User: What is the target, and where does the binder sit?

Model: The target is a DUF4290 domain-containing protein from the Bacteroidota/Chlorobiota group, possibly just one domain of it. The site is a mostly helical, hydrophobic surface bordered by arginines and lysine. All structures and binding outcomes here come from computation, not measurement.

User: The target sequence is: MSYDRDILDRKVGRNAQLFAQAIARLDTARARFPYLRILVCLIEKAHPEWTRPEPRPRRVARLAEKMSGGALCPEEVAAVAQARDDERSPRSNGQKVKR

The starting 94-residue minibinder is: DSDEDKEEEKTLMDFIRDQEDEAEELEKRKADIEDIKEAKDQVEILIDVIEEFMKDDPDVSSDLLSILLKFLQKIAKKLEKILKKVKKKKKKKK

Here is the predicted structure of the unmutated complex.
């Protein structure tokens, strides 16, 4: 088993690839959601050059889909990535639900 | 539902086992120092992300994430020990 040959994206690494595959095995969107938030963050940290907010959720979702062997729904991952971008937007001050 | 929680736990434990197997494989095949460092760094990034989410959002904090975090920390320590061992052997081989 070659470590280098099994890595789809060296910047993210095999650990994140195995994590994506594990998330895909969870049966419900509710179960997947907190782990998808973690996975999206991992991918974004590995690709700091992906700075533009318009294409970034789609690029993250595409990579997560590939890493999971097609098992993760890219629309689900993109929605999680978009929600994370919305939380970090400077424009979101004062509009978050308290608590 | 307790059946859904059991399946989630099993999936996470399988992931943890896969991570432990990867660390052991790196040691068995005598991977280069750089490969071991890269694996350790990637596990540490996952640890840091989990810790950040558990601290900032109490709805994300769960028993399963705490278990995952604990085992990932053990794996990172194992990779550090492997790295030190390989570096020490390389110096003596000189």
């Amino acid at each position: 088993m070659s470590y280098d040959r099994d890595i789809l994206d060296r910047k993210v690494g095999r650990n994140a690839q195995l994590f994506a595959q594990a998330i895909a095995r969870l049966d419900t969107a509710r179960a997947r959601f907190p782990y998808l938030r973690i996975l999206v963050c991992l991918i974004e940290k590995a690709h700091p050059e992906w700075t533009r907010p318009e294409p970034r959720p789609r690029r993250v979702a595409r990579l997560a889909e590939k890493m999971s062997g097609g098992a993760l729904c890219p629309e689900e991952v993109a929605a999680v990535a978009q929600a994370r971008d919305d939380e970090r937007s400077p424009r979101s001050n004062g509009q978050k639900v308290k608590r | 539902d307790s059946d859904e929680d059991k399946e989630e736990e099993k999936t996470l434990m399988d992931f943890i086992r896969d991570q432990e197997d990867e660390a052991e494989e790196l040691e068995k095949r005598k991977a280069d120092i750089e490969d071991i460092k890269e694996a350790k760094d990637q596990v540490e990034i996952l640890i840091d992300v989990i810790e950040e989410f558990m601290k900032d959002d109490p709805d994300v904090s769960s028993d399963l994430l705490s278990i995952l975090l604990k085992f990932l920390q053990k794996i990172a320590k194992k990779l550090e020990k492997i790295l030190k061992k390989v570096k020490k052997k390389k110096k003596k081989k000189k």

Each step mutates the best design so far, the parent sequence. Is E22Q/L46V/I50L a stronger binder or a weaker one?

Model: A much weaker one, by prediction. Binder Gln22 trades a salt bridge to target Arg14 for hydrogen bonds to Arg14 and Asn15. On helix 2, the shorter Val46 keeps target Leu42 but loses Phe19, while binder Leu50 still meets target Ile38. Lost hydrophobic packing may contribute, though no mutation is isolated.

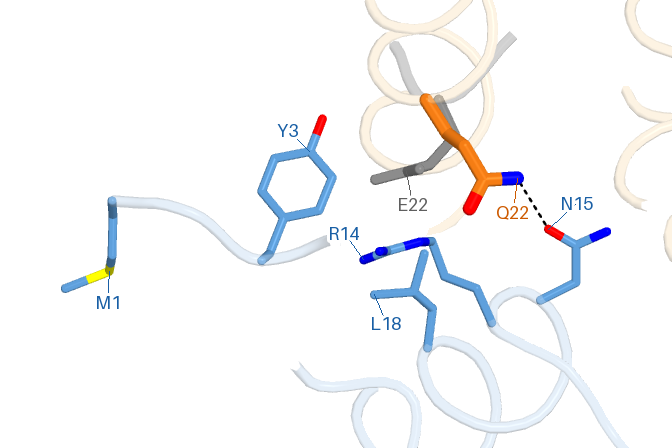
E22Q near target Arg14 and Asn15, with the old side chain gray, the new one orange and target residues blue. In every panel, a dashed line is a polar contact in that particular model; a bond that most other predictions lack is treated as absent in the text.

User: Would Q42N/V49F/D57E be expected to raise or lower binding?

Model: Lower it, most likely. Binder Phe49 keeps target Cys41, Leu42 and Lys45 but loses Ile38, suggesting that a ring fits poorly here. The binder's loop residue Glu57 approaches the like-charged target Glu87. Binder position 42 remains marginal.

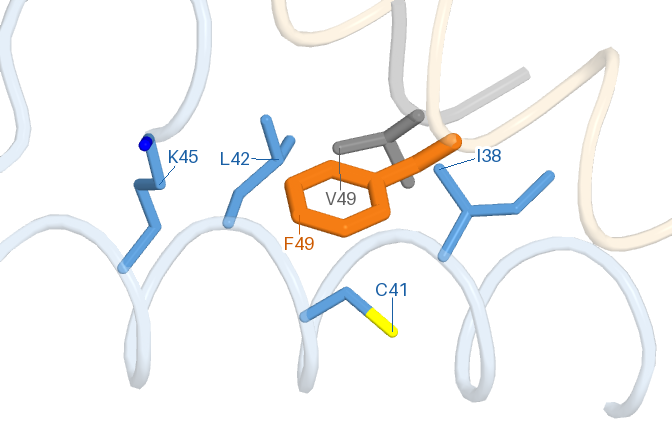
V49F among target Ile38, Cys41, Leu42 and Lys45.

User: Could E4K/D14N/L26Q give the binder a tighter hold?

Model: No, a looser hold is predicted. Binder Glu4 and Asp14 give up salt bridges to target Arg30 and Arg25, and binder position 26 leaves target Tyr3. Making helix 1 less acidic plausibly suits these arginines poorly, though binder Leu46 also loses target Phe19.

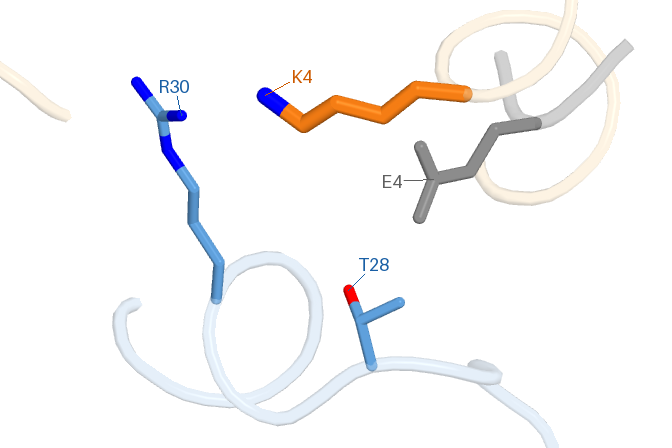
E4K with target Thr28 and Arg30.

User: Which better describes K10S/T11W, stronger or weaker than the parent sequence?

Model: Weaker, as modelled. Binder Trp11 adds target Phe19 and Tyr35 to threonine's contacts with Ala22 and Leu26, but binder Leu12 loses Tyr35. The large ring may displace its neighbour. Binder position 10 has no lasting contact either way.

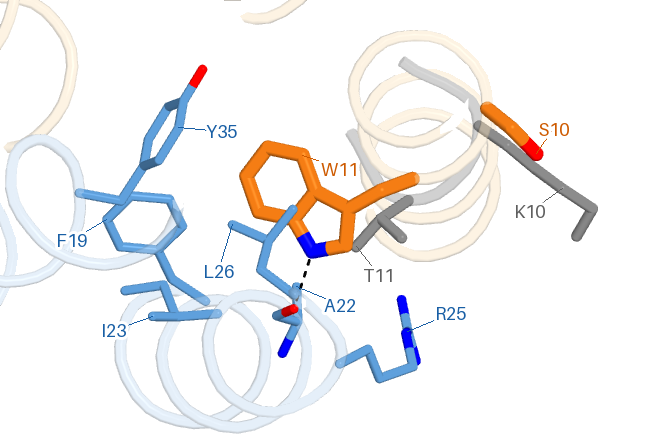
T11W and K10S, with target Phe19, Ala22, Leu26 and Tyr35.

User: Should K10E/F15D raise or lower binding?

Model: Lower it, the prediction says. Binder Phe15 rests against target Leu18, Phe19 and Ala22, whereas aspartate pairs with target Arg25. The binder shifts, and its Glu9 replaces Glu8 at target Tyr35, while position 10 stays unengaged. A salt bridge seems a poor substitute for covering this hydrophobic patch.

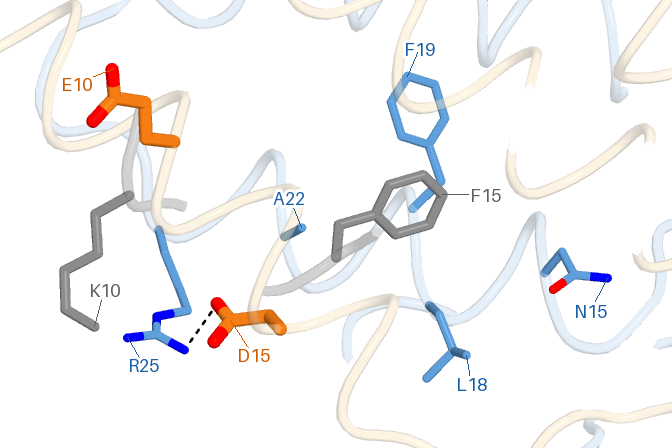
F15D and K10E, with target Leu18, Phe19, Ala22 and Arg25.

User: Could L12Y/A39E/L65I tighten the hold?

Model: No, the computed hold is far looser. Binder Tyr12 only grazes target Tyr35, against which leucine packs, and binder position 39 loses its backbone hydrogen bond to target Asn15. Ile65, on helix 3, retains target Tyr35. The two enlarged side chains may not fit.

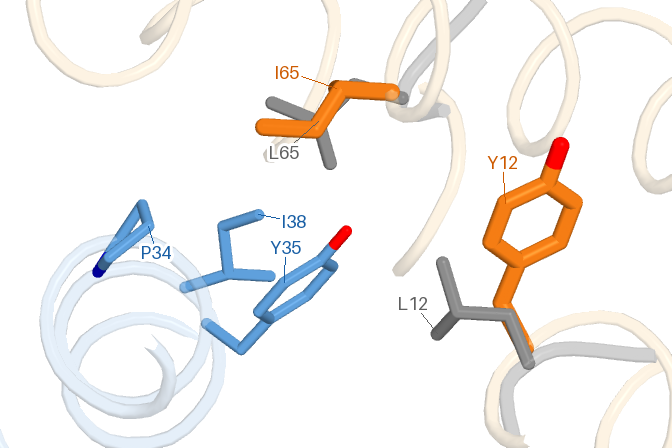
L65I and L12Y, with target Pro34, Tyr35 and Ile38.

User: Is D14L/L26S a stronger or a weaker binder?

Model: A weaker one is predicted. The binder again loses its salt bridge to target Arg25 and its packing against Tyr3, and binder Val49 slips off target Leu42. Either mutation could be responsible.

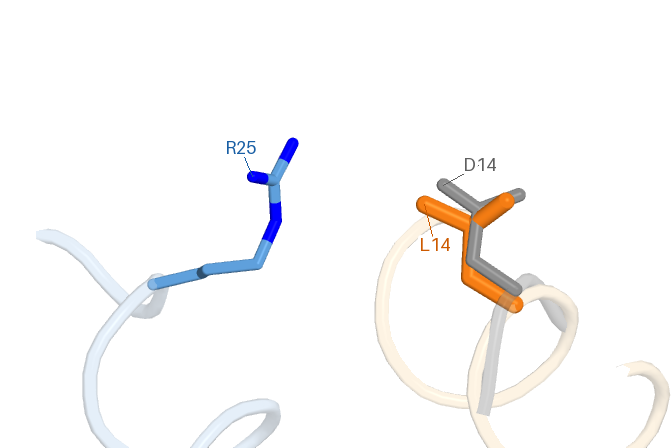
D14L beside target Arg25.

User: Would E8D/I45V/D57S be expected to raise or lower binding?

Model: Neither; predicted binding is about unchanged, so the parent sequence stays. The shorter binder Asp8 keeps target Leu26 but loses packing and a hydrogen bond with Tyr35. Binder positions 45 and 57 have little contact to lose, and binder Val60 gains target Pro34, perhaps compensating.

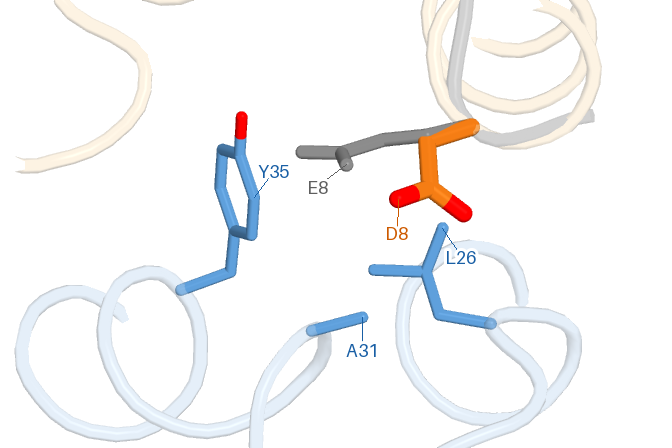
E8D with target Leu26, Ala31 and Tyr35.

User: Might L12K/E22Q/L65P grip the target more tightly?

Model: No, a far looser grip is predicted, and the binder cannot be placed reliably enough to read contacts. In the parent sequence, Leu12 and Leu65 both meet target Tyr35, and Glu22 pairs with target Arg14. Lysine may bring charge into hydrophobic packing, while proline may disrupt helix 3.

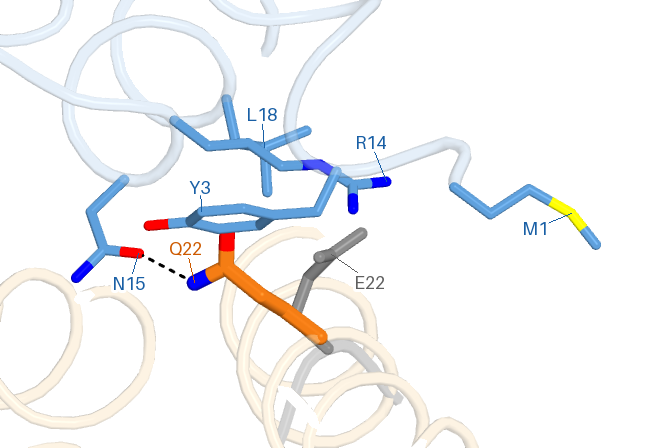
E22Q with target Tyr3, Arg14 and Asn15.

User: Which describes E22V/V49A, a stronger binder or a weaker one?

Model: A stronger one, by prediction, and it becomes the parent sequence. Binder Val22 lies against target Arg14 without the salt bridge. Binder Ala49 keeps target Cys41 and Leu42, releasing Ile38 and Lys45. Binder Gln42, Ile45 and Asp48 gain target Gly13, Leu42 and Lys45, respectively, although binder Phe53 loses Cys41. Alanine may let helix 2 settle closer, but the two effects cannot be separated.

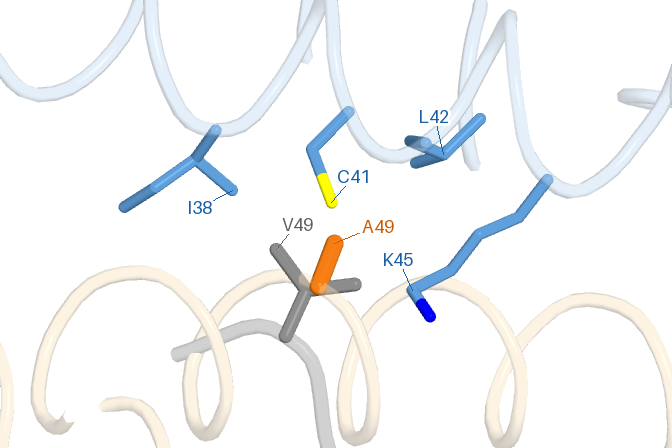
V49A among target Ile38, Cys41, Leu42 and Lys45.

User: Relative to that parent sequence, would E7Q/L12M/Q19V raise or lower binding?

Model: It is expected to raise it, and all three mutations carry forward. Binder Met12 keeps target Tyr35 and adds Ala22 and Ile23, perhaps because its flexible chain reaches further into the hydrophobic patch. Binder position 7, previously free, hydrogen-bonds to the backbone of target Arg25. Binder Val19 meets target Asn15 as glutamine does.

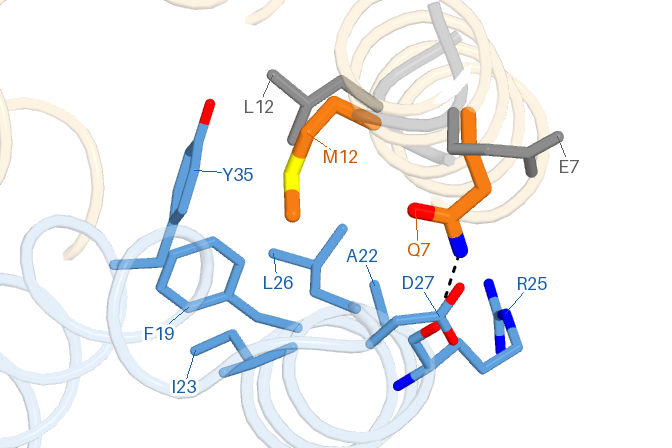
L12M and E7Q, with target Ala22, Ile23, Arg25 and Tyr35.

User: Could A31E/I45M give a tighter hold?

Model: No, the modelled hold stays similar, and neither is kept. Binder Met45 adds target Ala46 to Leu42 and Lys45 without evident benefit. Position 31, in a binder loop, has no steady partner before or after.

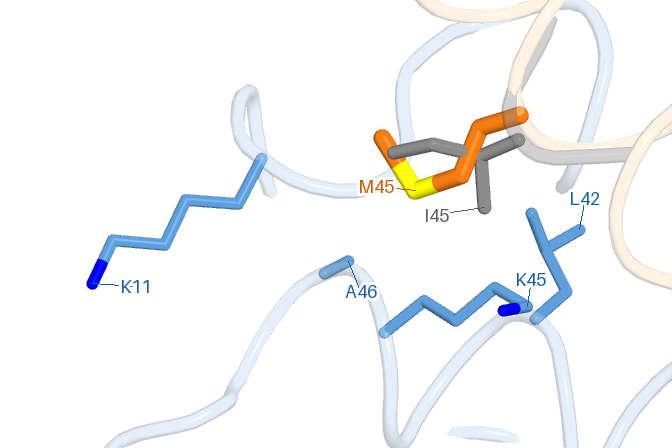
I45M with target Leu42, Lys45 and Ala46.

User: Is Q42F/E52D stronger or weaker than the parent sequence?

Model: Weaker, as computed. Binder position 42 moves from target Val12 and Gly13 to Asn15, Ala16 and Leu42. Binder Asp52 keeps the salt bridge to target Lys45 but loses the one to Arg84, along with packing against Cys41. Glutamate's extra reach may matter, though the new ring could also be responsible.

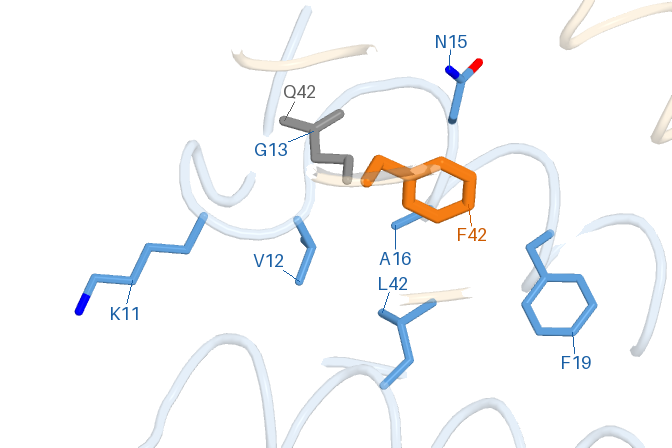
Q42F among target Val12, Gly13, Asn15, Ala16 and Leu42.

User: Would M12L/V19M/E52L be expected to raise or lower binding?

Model: Lower it, most likely. Restoring binder Leu12 gives up target Ala22 and Ile23, and uncharged binder Leu52 cannot pair with target Lys45 or Arg84. Binder Met19 still meets target Asn15, so the other two mutations look the likelier causes.

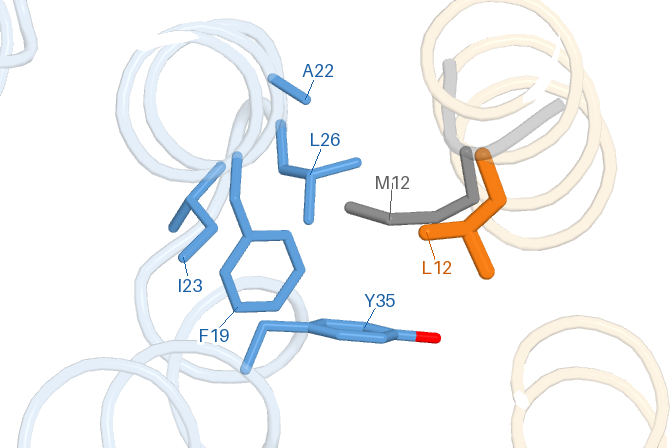
M12L with target Ala22, Ile23 and Tyr35.

User: Could E4D/Q7A/D18E tighten the hold?

Model: No, a similar hold is predicted, and the parent sequence stays. Binder positions 4 and 7 lose hydrogen bonds to target Thr28 and the Arg25 backbone, while binder position 18 keeps target Leu18. Those bonds appear dispensable.

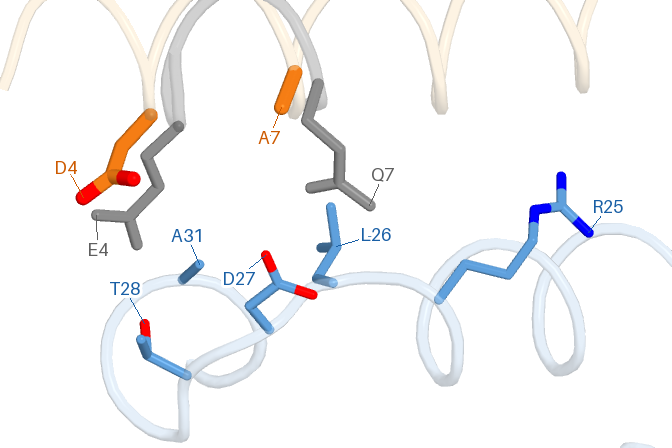
Q7A and E4D, with target Arg25 and Thr28.

User: Does A49Y/F53W make a stronger binder or a weaker one?

Model: A weaker one, in the prediction. Binder Tyr49 exchanges target Leu42 for Ile38, and binder Trp53 exchanges target Arg37 for Tyr35. Binder Asp48, Ile50 and Glu52 lose packing against target Lys45, Ile38 and Cys41, respectively. The added bulk may prop helix 2 away.

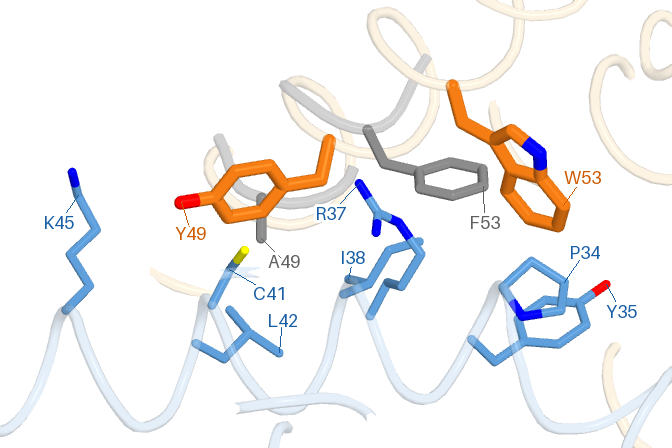
A49Y and F53W, with target Tyr35, Arg37, Ile38, Cys41 and Leu42.

User: Should E38L/I45M raise or lower binding?

Model: Neither; computed binding is about the same, and the mutations are not kept. Binder Leu38 trades a salt bridge with target Arg10 for packing against Tyr3, possibly an even exchange. Binder Met45 again adds target Ala46.

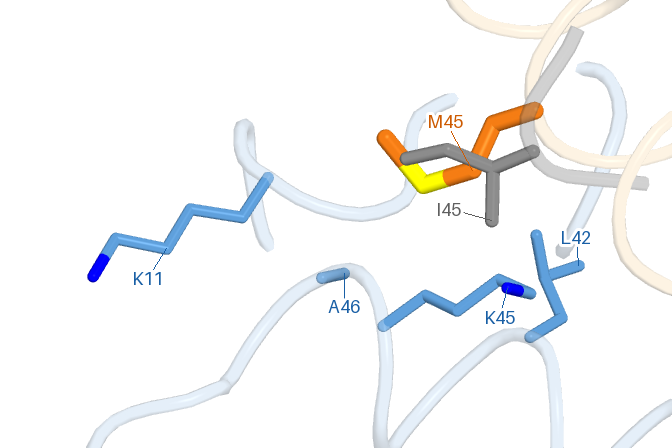
I45M near target Leu42, Lys45 and Ala46.

User: Which design is best overall?

Model: The best predicted binder carries E7Q/L12M/Q19V/E22V/V49A and has a confidently modelled interface. Its sequence is: DSDEDKQEEKTMMDFIRDVEDVAEELEKRKADIEDIKEAKDQVEILIDAIEEFMKDDPDVSSDLLSILLKFLQKIAKKLEKILKKVKKKKKKKK

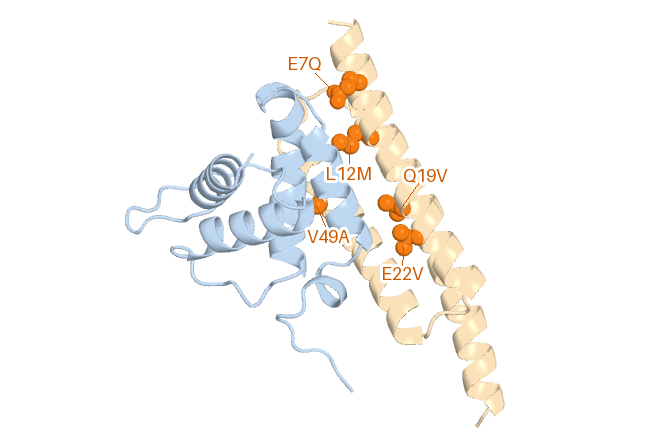
The final complex, with the target pale blue, the binder pale orange and side chains that differ from the start as orange spheres.

User: What does this target want from a binder?

Model: The predictions favor a closely fitted hydrophobic centre with acidic edges, though grouped mutations make each preference an inference. On helix 1, that means aromatic Phe15 over target Leu18, Phe19 and Ala22, and flexible Met12 reaching target Ile23 and Tyr35. Valines suit binder positions 19 and 22. On helix 2, they favor Leu46 against target Phe19 and Leu42, a small residue at 49, and Ile50 and Phe53 against target Ile38. Binder Leu65 helps cover target Tyr35.

At the edge, they favor binder Glu52, long enough to pair with target Lys45 and Arg84. Binder Asp14 and Leu26 are worth retaining, though neither has a steady contact in the final model. Binder position 45 seems tolerant of different aliphatic or methionine side chains.

The predictions argue against large rings at binder positions 11, 12, 42 and 49, charge at 12 or 15, shortening 46 or 52, and proline in helix 3. An added contact tends not to help when neighbouring residues lose theirs.